# Designing a minibinder for ribosomal-protein-alanine N-acetyltransferase

The target is ribosomal-protein-alanine N-acetyltransferase from the TACK group.

Target sequence: MQVAFRRATDRDIEEIARLERSLFGVDAYSRSLLHYLLRNADFFEVAVDEGRGLVVGYIIGEVRGSVGHLISIGVDRRYQRRGIGSGLLGRFIGFLKERGVGKAYLEVSVNNSQAVRFYEKHGFRVLGRVGSYYSDGSDAYVMLLEL

Starting binder sequence: MSSEKREFKFTELVEFPDGSTVLVLVKIEDDGNVKIAVFEEKDGKWTQVESESLIVKPDEEYIVPVKLRSGNRLKIIIKGNKVEVIDESEEEQQ

The predicted pose of the binder on its target:
């Protein structure tokens, strides 16, 4: 199995939306917002299983002022724990470093311990917590990476 | 942009002469729900100094004063989907 990383295009949006819904449920970004992000985010890449021609992961990020923001990252559950998420995140971090950005942040549900551990493995640390951040009333951790 | 945007996020990093740094985060949802978080870094240590929720109306202005642990002061101004952060520490004139 061979995975390649490339910029997202309009043709990827349906597969990305499907992954978003599978991973984030009611808090998933809509197709309309994904199209907006494709045109307006600073970084939008996909991971592709080249043998099957399938989008198996994606990452969306931006730079606001002097801070990077990881908007969303997702990997197809069938393809998890194979380094795809780390590859996507590493490419975004590289993009930030190339632009001299010294910090990045993200929000993640306090109930998503797998994602929290993933981010901690990559140097993010919890700065704090925002109450009732998600539609189901759950809190978000705010996590920061120093670059 | 013609498609409805479910949320708007604002981020600003403010650096003060005393060496402290502040990260301001604001999330604004279509229903008027607003979440504010402010984090202050000094001497390598981050502390959360603000966490606030409010409901805003589209044509009203909301002002959130923030007193930082360093003694520095910020004012966060929210109107519609626009956010402005003002460093009030530098406006000391008396």
């Amino acid at each position: 199995m061979q995975v390649a990383f490339r910029r997202a295009t309009d043709r990827d949006i349906e597969e990305i939306a499907r992954l978003e819904r599978s991973l984030f449920g009611v808090d998933a970004y809509s197709r309309s917002l994904l199209h907006y992000l494709l045109r307006n985010a600073d970084f939008f890449e996909v991971a592709v299983d080249e043998g099957r021609g399938l989008v198996v992961g994606y990452i969306i990020g931006e730079v606001r002022g002097s801070v990077g923001h990881l908007i969303s990252i997702g990997v197809d559950r069938r393809y998890q724990r194979r380094g795809i998420g780390s590859g996507l995140l590493g490419r975004f971090i590289g993009f930030l470093k190339e632009r001299g950005v010294g910090k990045a942040y993200l929000e993640v549900s306090v109930n998503n311990s797998q994602a929290v551990r993933f981010y901690e493995k990559h140097g993010f640390r919890v700065l704090g917590r925002v109450g009732s951040y998600y539609s189901d009333g759950s809190d978000a951790y705010v996590m920061l990476l120093e670059l | 942009m013609s498609s409805e945007k479910r949320e708007f996020k604002f981020t600003e990093l403010v650096e003060f002469p005393d060496g402290s740094t502040v990260l301001v985060l604001v999330k604004i949802e279509d229903d008027g729900n607003v979440k504010i978080a402010v984090f202050e870094e000094k001497d390598g240590k981050w502390t959360q100094v603000e966490s606030e929720s409010l409901i805003v109306k589209p044509d009203e202005e909301y002002i959130v004063p923030v007193k930082l642990r360093s003694g520095n002061r910020l004012k966060i101004i929210i109107k519609g989907n626009k956010v402005e952060v003002i460093d009030e520490s530098e406006e000391e004139q008396q």

All structures and binding changes here come from a prediction model and its score, with nothing measured in the lab.

## The sheet facing the target's Val67 and Tyr105

What happens when the binder takes four mutations: phenylalanine 8 to tyrosine, threonine 11 to valine, leucine 23 to tyrosine and phenylalanine 39 to leucine? Phe8 has no steady contact. Thr11 and Leu23 rest on the target's Val67, Thr11 also hydrogen-bonds to Tyr105, and Phe39 covers Leu127, Gly128 and Val142.

Predicted binding is far weaker, and the starting design remains the current lead. The model cannot place the variant reliably, so no single mutation can be blamed.

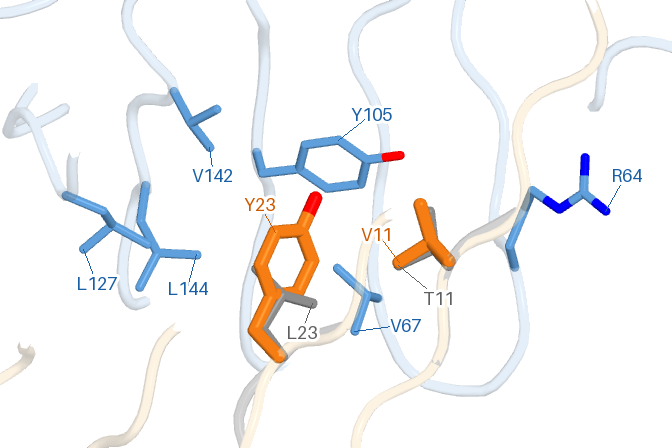
Leucine 23 to tyrosine and threonine 11 to valine, overlaid on the starting pose near Val67 and Tyr105, with old side chains gray, new ones orange and target residues blue. The close-ups each come from a single predicted structure, whose polar contacts are dashed; the text follows the consensus of the predictions, so the two can differ.

How about threonine 11 to glycine alone, removing the side chain that meets the target's Val67 and Tyr105?

Predicted affinity increases, and this becomes the current lead. Gly11 only grazes the target's Arg64 and Tyr105, while binder Lys9 loses a hydrogen bond to Tyr133 and Leu23 leaves Val67. These losses do not explain the gain, though less bulk may let the surfaces settle together.

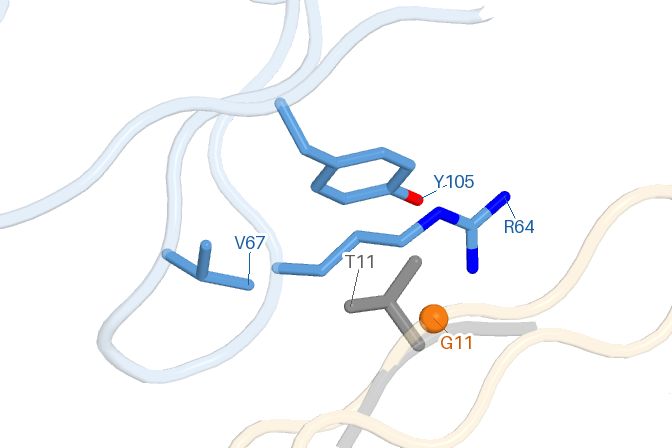
Threonine 11 to glycine beside the target's Arg64, Val67 and Tyr105.

## Around the target's loops

Can the binder take serine 2 to arginine, glutamate 4 to glutamine, lysine 35 to arginine and glutamine 48 to leucine? Ser2 brushes the target's Val26 and Glu4 hydrogen-bonds to Ser32. Lys35 touches Val130 and bonds to the backbone of Gly131 and Ser132, as Gln48 does to that of Arg129.

The set is predicted to impair binding and is dropped. The pose shifts, and the bonds to the target's Ser32, Ser132 and Arg129 disappear, along with binder Trp46's bond to Glu146. New packing on Tyr29 and Tyr133 apparently cannot compensate.

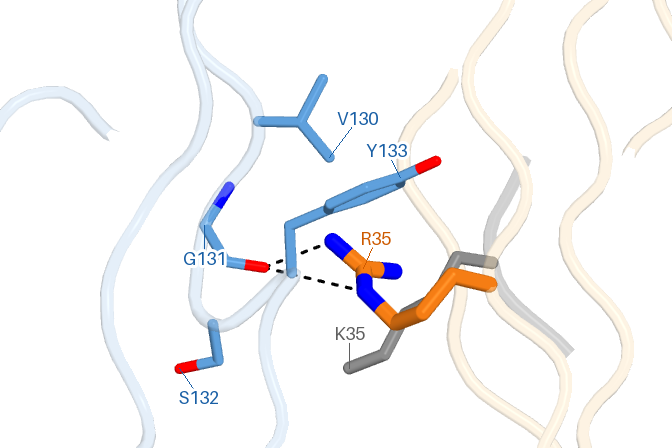
Lysine 35 to arginine beside target residues Val130 through Tyr133.

## The binder's first two strands

What follows from phenylalanine 10 to leucine, leucine 13 to asparagine, leucine 23 to glutamate and glutamine 48 to glutamate? Phe10 skims the target's Arg64 and Tyr105, Leu13 lies against Val67 and Lys103, Leu23 meets Tyr105, and Gln48 bonds to the Arg129 backbone.

Predicted affinity decreases sharply, leaving the current lead in place. No trustworthy pose emerges, but making two packing leucines polar is a plausible cause.

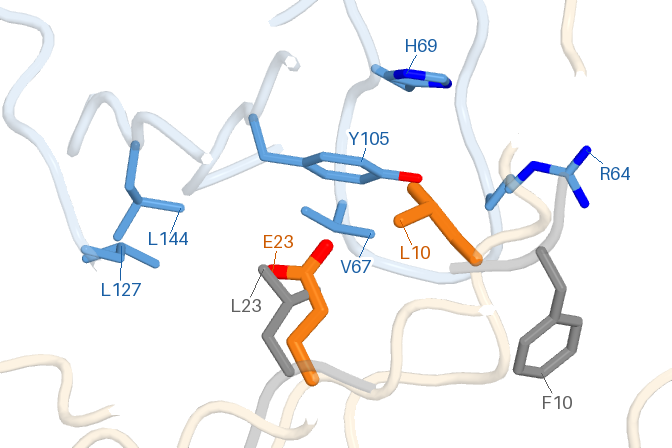
Leucine 23 to glutamate and phenylalanine 10 to leucine, overlaid on the current lead's pose near the target's Arg64, Val67 and Tyr105.

And if the only mutation is leucine 13 to serine, at the contact with the target's Val67 and Lys103?

The variant is far inferior by the score and is discarded. Ser13 still reaches Val67 but no longer Lys103, and binder Trp46 loses its bond to Glu146. Leucine probably covers both valine and the hydrocarbon stem of lysine, which a small polar side chain cannot do.

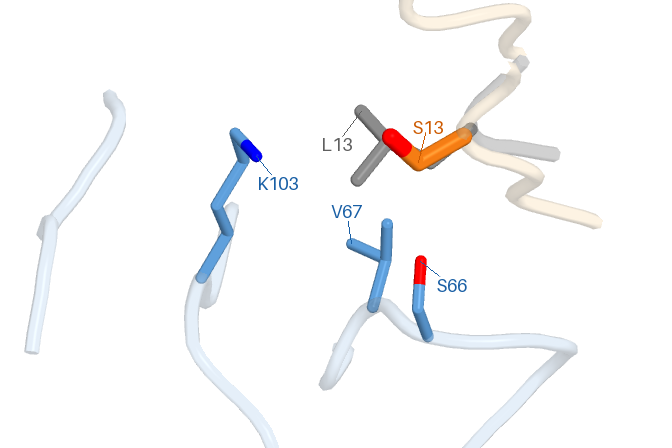
Leucine 13 to serine near the target's Ser66, Val67 and Lys103.

Does phenylalanine 10 to tyrosine matter, where the ring makes only glancing contact with the target's Arg64 and Tyr105?

Predicted binding is about the same, so Phe10 stays. Tyr10 leans more fully on Arg64, but this contact seems to add little.

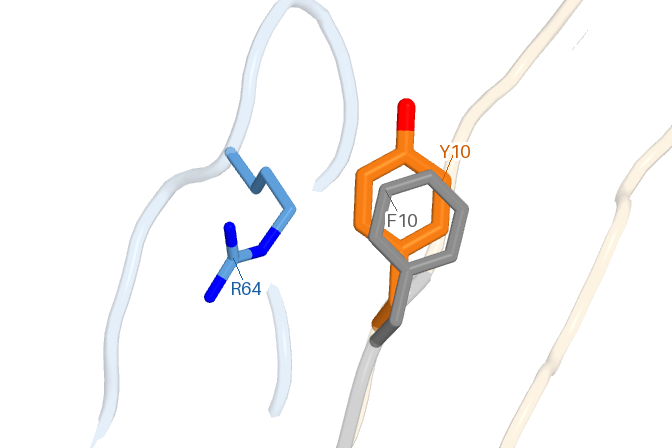
Phenylalanine 10 to tyrosine beside the target's Arg64.

What about methionine 1 to histidine, glutamate 4 to aspartate, threonine 21 to glutamate and leucine 25 to isoleucine? Met1 and Thr21 have no steady partners, Glu4 bonds to the target's Ser32, and Leu25 sits on Tyr105 and Val142.

Predicted binding is stronger, and all four enter the current lead. Glu21 forms a salt bridge with the target's Lys103, Asp4 both bonds to and rests against Ser32, Ile25 keeps leucine's partners, and His1 stays free. The new charge pair is an appealing explanation, but no variant isolates it.

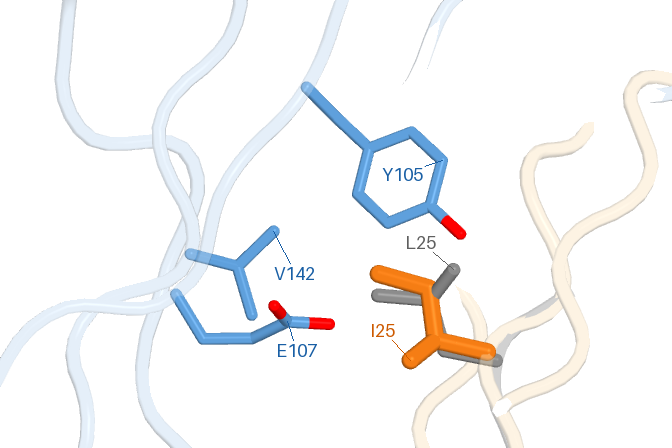
Leucine 25 to isoleucine near the target's Tyr105, Glu107 and Val142.

With Glu21 now nearby, how does leucine 13 to serine fare? Leu13 still contacts the target's Val67 and Lys103.

It is predicted to impair binding severely, and leucine stays. Ser13 hydrogen-bonds to Lys103 but loses Val67, while binder Lys35 comes away from Tyr133. A polar bond appears to be a poor substitute for nonpolar packing here.

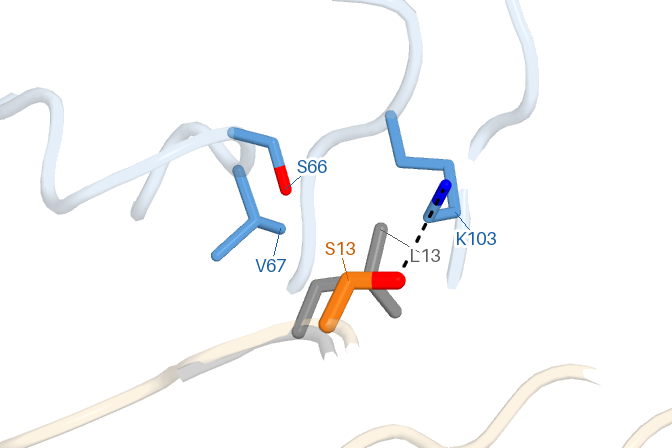
Leucine 13 to serine with the target's Ser66, Val67 and Lys103.

## Near the target's His69 and Glu107

Next, what do lysine 5 to glutamate, lysine 9 to tyrosine, phenylalanine 10 to tyrosine and serine 89 to threonine do together? Lys9 hydrogen-bonds to the target's Tyr29, lies on His69 and forms a salt bridge with Glu107. Lys5 grazes Ser30, Phe10 grazes Arg64 and Tyr105, and Ser89 has no partner.

Predicted affinity decreases, and the set is dropped. Of lysine's three partners, Tyr9 keeps only His69. Contacts at the other positions change little, making position 9 the likely cause.

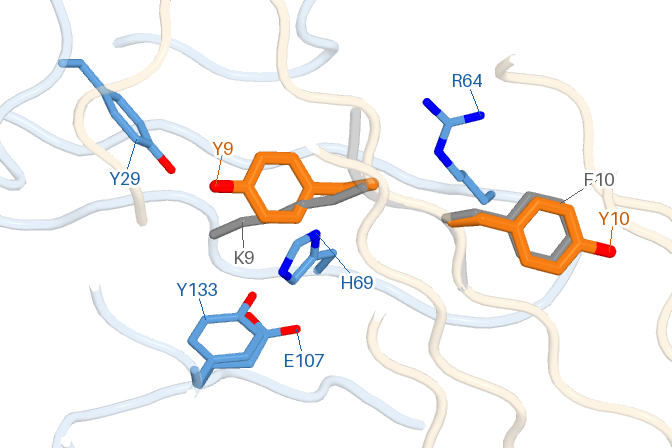
Lysine 9 and phenylalanine 10 to tyrosine near the target's Tyr29, Arg64, His69 and Glu107.

What does lysine 9 to tyrosine do by itself, at that same contact with the target's Tyr29, His69 and Glu107?

Predicted binding is weaker, so Lys9 stays. Tyr9 retains His69 and gains a backbone hydrogen bond to Arg64, but loses Tyr29 and Glu107. A ring can evidently replace lysine's packing, but probably not the contribution of its charged tip.

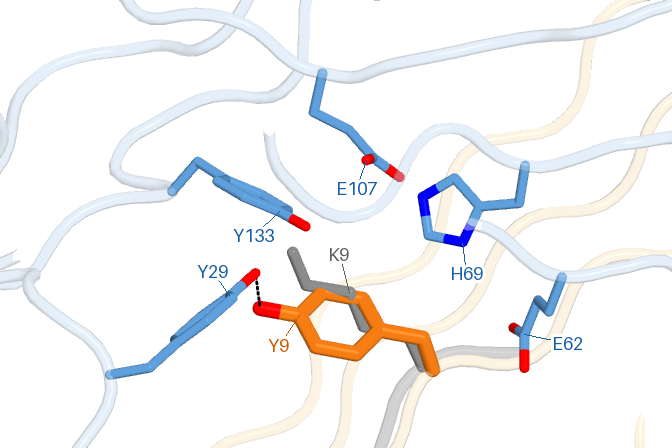
Lysine 9 to tyrosine among the target's Tyr29, Glu62, His69, Glu107 and Tyr133.

What if lysine 9 to tyrosine comes with leucine 13 to arginine, leucine 23 to phenylalanine and phenylalanine 39 to tyrosine? Besides Lys9's contacts, this involves Leu13 on the target's Val67 and Lys103, Leu23 on Tyr105, and Phe39 on Leu127, Gly128 and Val142.

By the score, the combination is far inferior and is not kept. With no dependable pose, the cause is uncertain, although Arg13 would put a positive charge beside the target's Lys103.

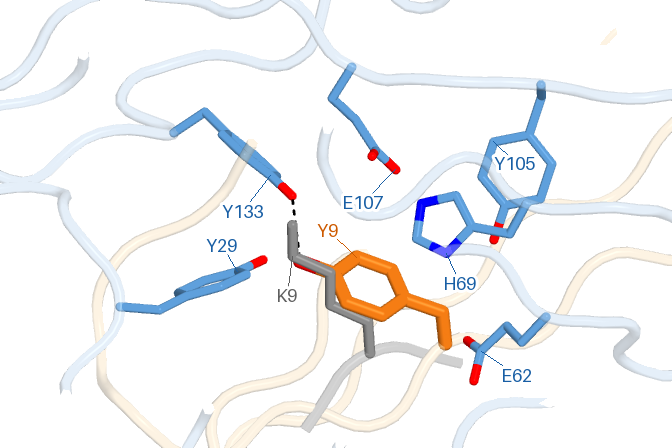
Lysine 9 to tyrosine near the target's His69, Tyr105 and Glu107.

How does lysine 9 to tyrosine do alongside phenylalanine 10 to tyrosine, lysine 42 to leucine and glutamine 48 to phenylalanine? Lys9 pairs with the target's Glu107, Phe10 skims Arg64 and Tyr105, Lys42 is free, and Gln48 bonds to the Arg129 backbone.

Predicted affinity decreases, so the current lead stands. Tyr9 again lacks the salt bridge, and Phe48 trades a hydrogen bond for light contact with the target's Leu127, Arg129 and Val130. The mutation at position 9 could account for the decline alone.

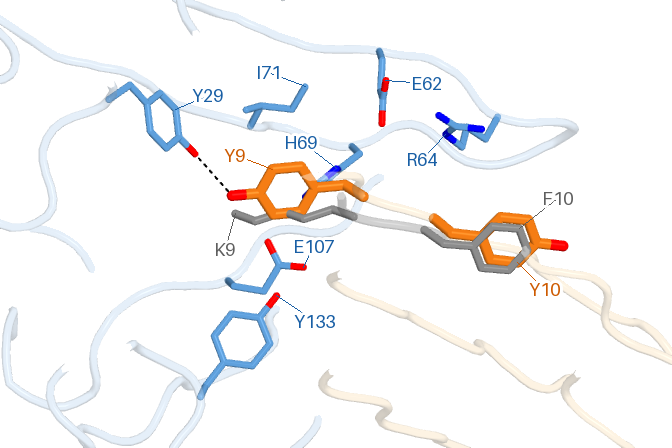
Lysine 9 and phenylalanine 10 to tyrosine beside the target's Arg64, His69, Glu107 and Tyr133.

## The patch around the target's Lys103 and Val142

Does glutamate 41 to lysine, a charge reversal at a position with no steady target contact, make a difference?

Predicted affinity is essentially unchanged, and Glu41 stays. Lys41 forms a salt bridge with the target's Glu146 but also sits close to its Lys103, so attraction and repulsion may cancel.

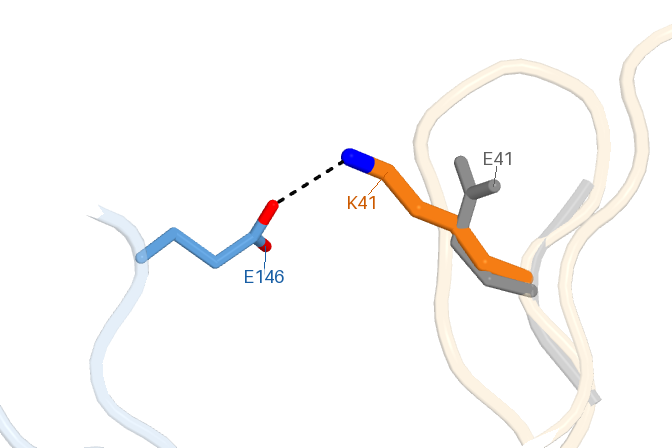
Glutamate 41 to lysine beside the target's Glu146.

What comes of lysine 9 to aspartate, glutamate 21 to glutamine, leucine 23 to valine and tryptophan 46 to phenylalanine? Lys9 and Glu21 form salt bridges with the target's Glu107 and Lys103, Leu23 meets Tyr105, and Trp46 spans Lys103, Leu127 and Leu144.

Predicted binding is much weaker, and none is kept. The pose moves, both salt bridges vanish, and Asp9 lies near the like-charged Glu107. Val23 loses Tyr105 and Phe46 loses Lys103, so charge and packing probably both contribute.

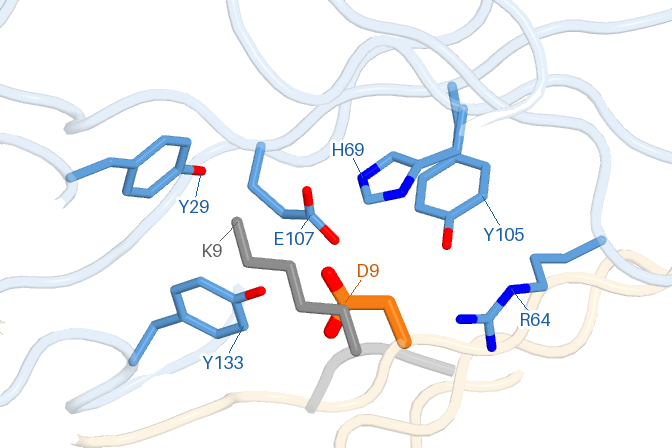
Lysine 9 to aspartate near the target's Tyr29, Arg64, His69 and Glu107.

How about lysine 9 to tyrosine, leucine 13 to phenylalanine, isoleucine 25 to leucine and serine 51 to alanine? Lys9 pairs with the target's Glu107, Leu13 covers Val67 and Lys103, Ile25 covers Tyr105 and Val142, and Ser51 brushes Arg129 through Gly131.

These are predicted to impair binding greatly and are dropped. Tyr9 loses the salt bridge, while Phe13 adds the target's Leu144 and a backbone bond to Ser66. Elsewhere, binder Leu23 leaves Tyr105, and Lys27 and Lys35 lose contacts with Tyr133. The larger ring at 13 may push the sheet out of place, though it is never tested alone.

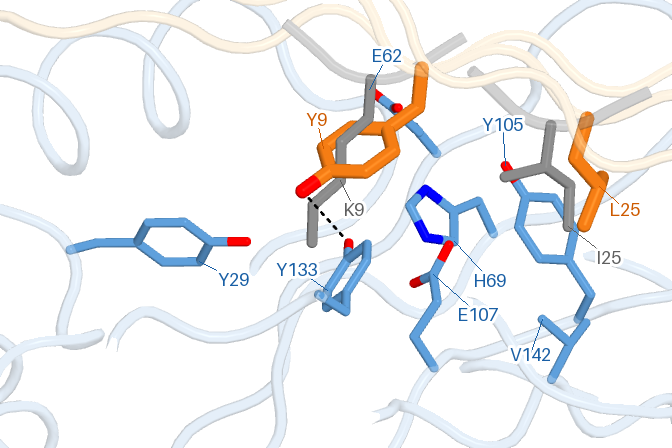
Lysine 9 to tyrosine and isoleucine 25 to leucine near the target's His69, Tyr105, Glu107 and Val142.

Can the interface accommodate glutamate 21 to alanine, isoleucine 25 to tyrosine, lysine 27 to methionine and phenylalanine 39 to tyrosine? Glu21 pairs with the target's Lys103, Ile25 sits on Tyr105 and Val142, Lys27 lies along Tyr133 and bonds to its backbone, and Phe39 covers Leu127, Gly128 and Val142.

Predicted affinity decreases steeply, and the current lead is unchanged. The model finds no convincing arrangement. Crowding around Val142 and the removal of two polar anchors are both possible causes.

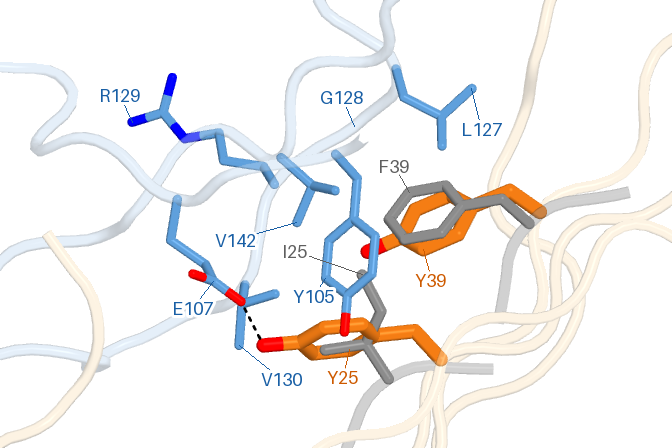
Phenylalanine 39 and isoleucine 25 to tyrosine near the target's Tyr105, Leu127, Gly128 and Val142.

## Beside the target's Tyr29

What is the effect of glutamate 7 to valine, where glutamate only just reaches the target's Tyr29?

Predicted binding holds about level, and Glu7 stays. Val7 makes no steady contact, suggesting that the original one matters little.

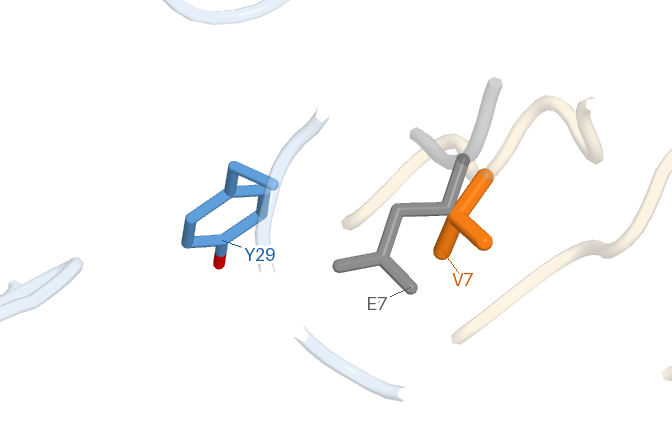
Glutamate 7 to valine near the target's Tyr29.

## What this target wants

The best design carries threonine 11 to glycine, methionine 1 to histidine, glutamate 4 to aspartate, threonine 21 to glutamate and leucine 25 to isoleucine. Its interface is confidently modelled, and its predicted binding is far stronger than the starting design's.

Final binder sequence: HSSDKREFKFGELVEFPDGSEVLVIVKIEDDGNVKIAVFEEKDGKWTQVESESLIVKPDEEYIVPVKLRSGNRLKIIIKGNKVEVIDESEEEQQ

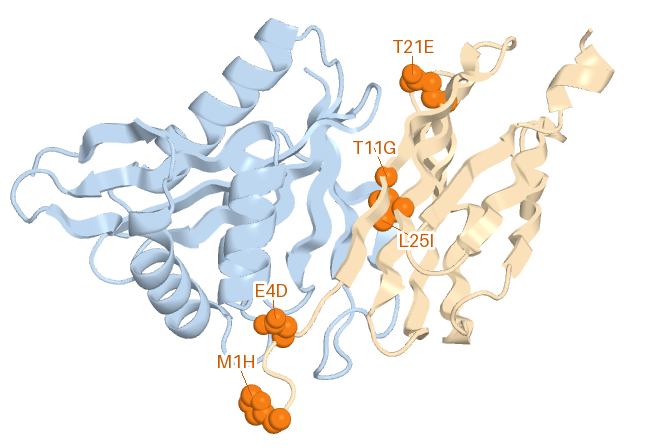
The final complex, with the target pale blue, the binder pale orange and side chains that differ from the start as orange spheres.

The predictions favor a sheet of well-fitted nonpolar side chains. Binder Leu13, against the target's Val67 and Lys103, has the clearest support, and glycine is preferred over threonine at position 11. Leu23 and Ile25 cover the target's Tyr105, while Phe39 and Trp46 cover Leu127, Val142 and Leu144, although these four were only changed in groups.

Around that packing, the predictions favor complementary charges: binder Lys9 against the target's Glu107 and, less certainly, Glu21 against Lys103. Binder Lys27, Lys35 and Gln48 supply hydrogen bonds to the target backbone between Arg129 and Tyr133, and Asp4 bonds to Ser32.

The predictions argue against shrinking Leu13 to a polar residue, giving up the positive charge at position 9, or replacing several packing residues at once. Extra contacts at the edge, such as those from binder Tyr10 or Lys41, bring no clear predicted gain.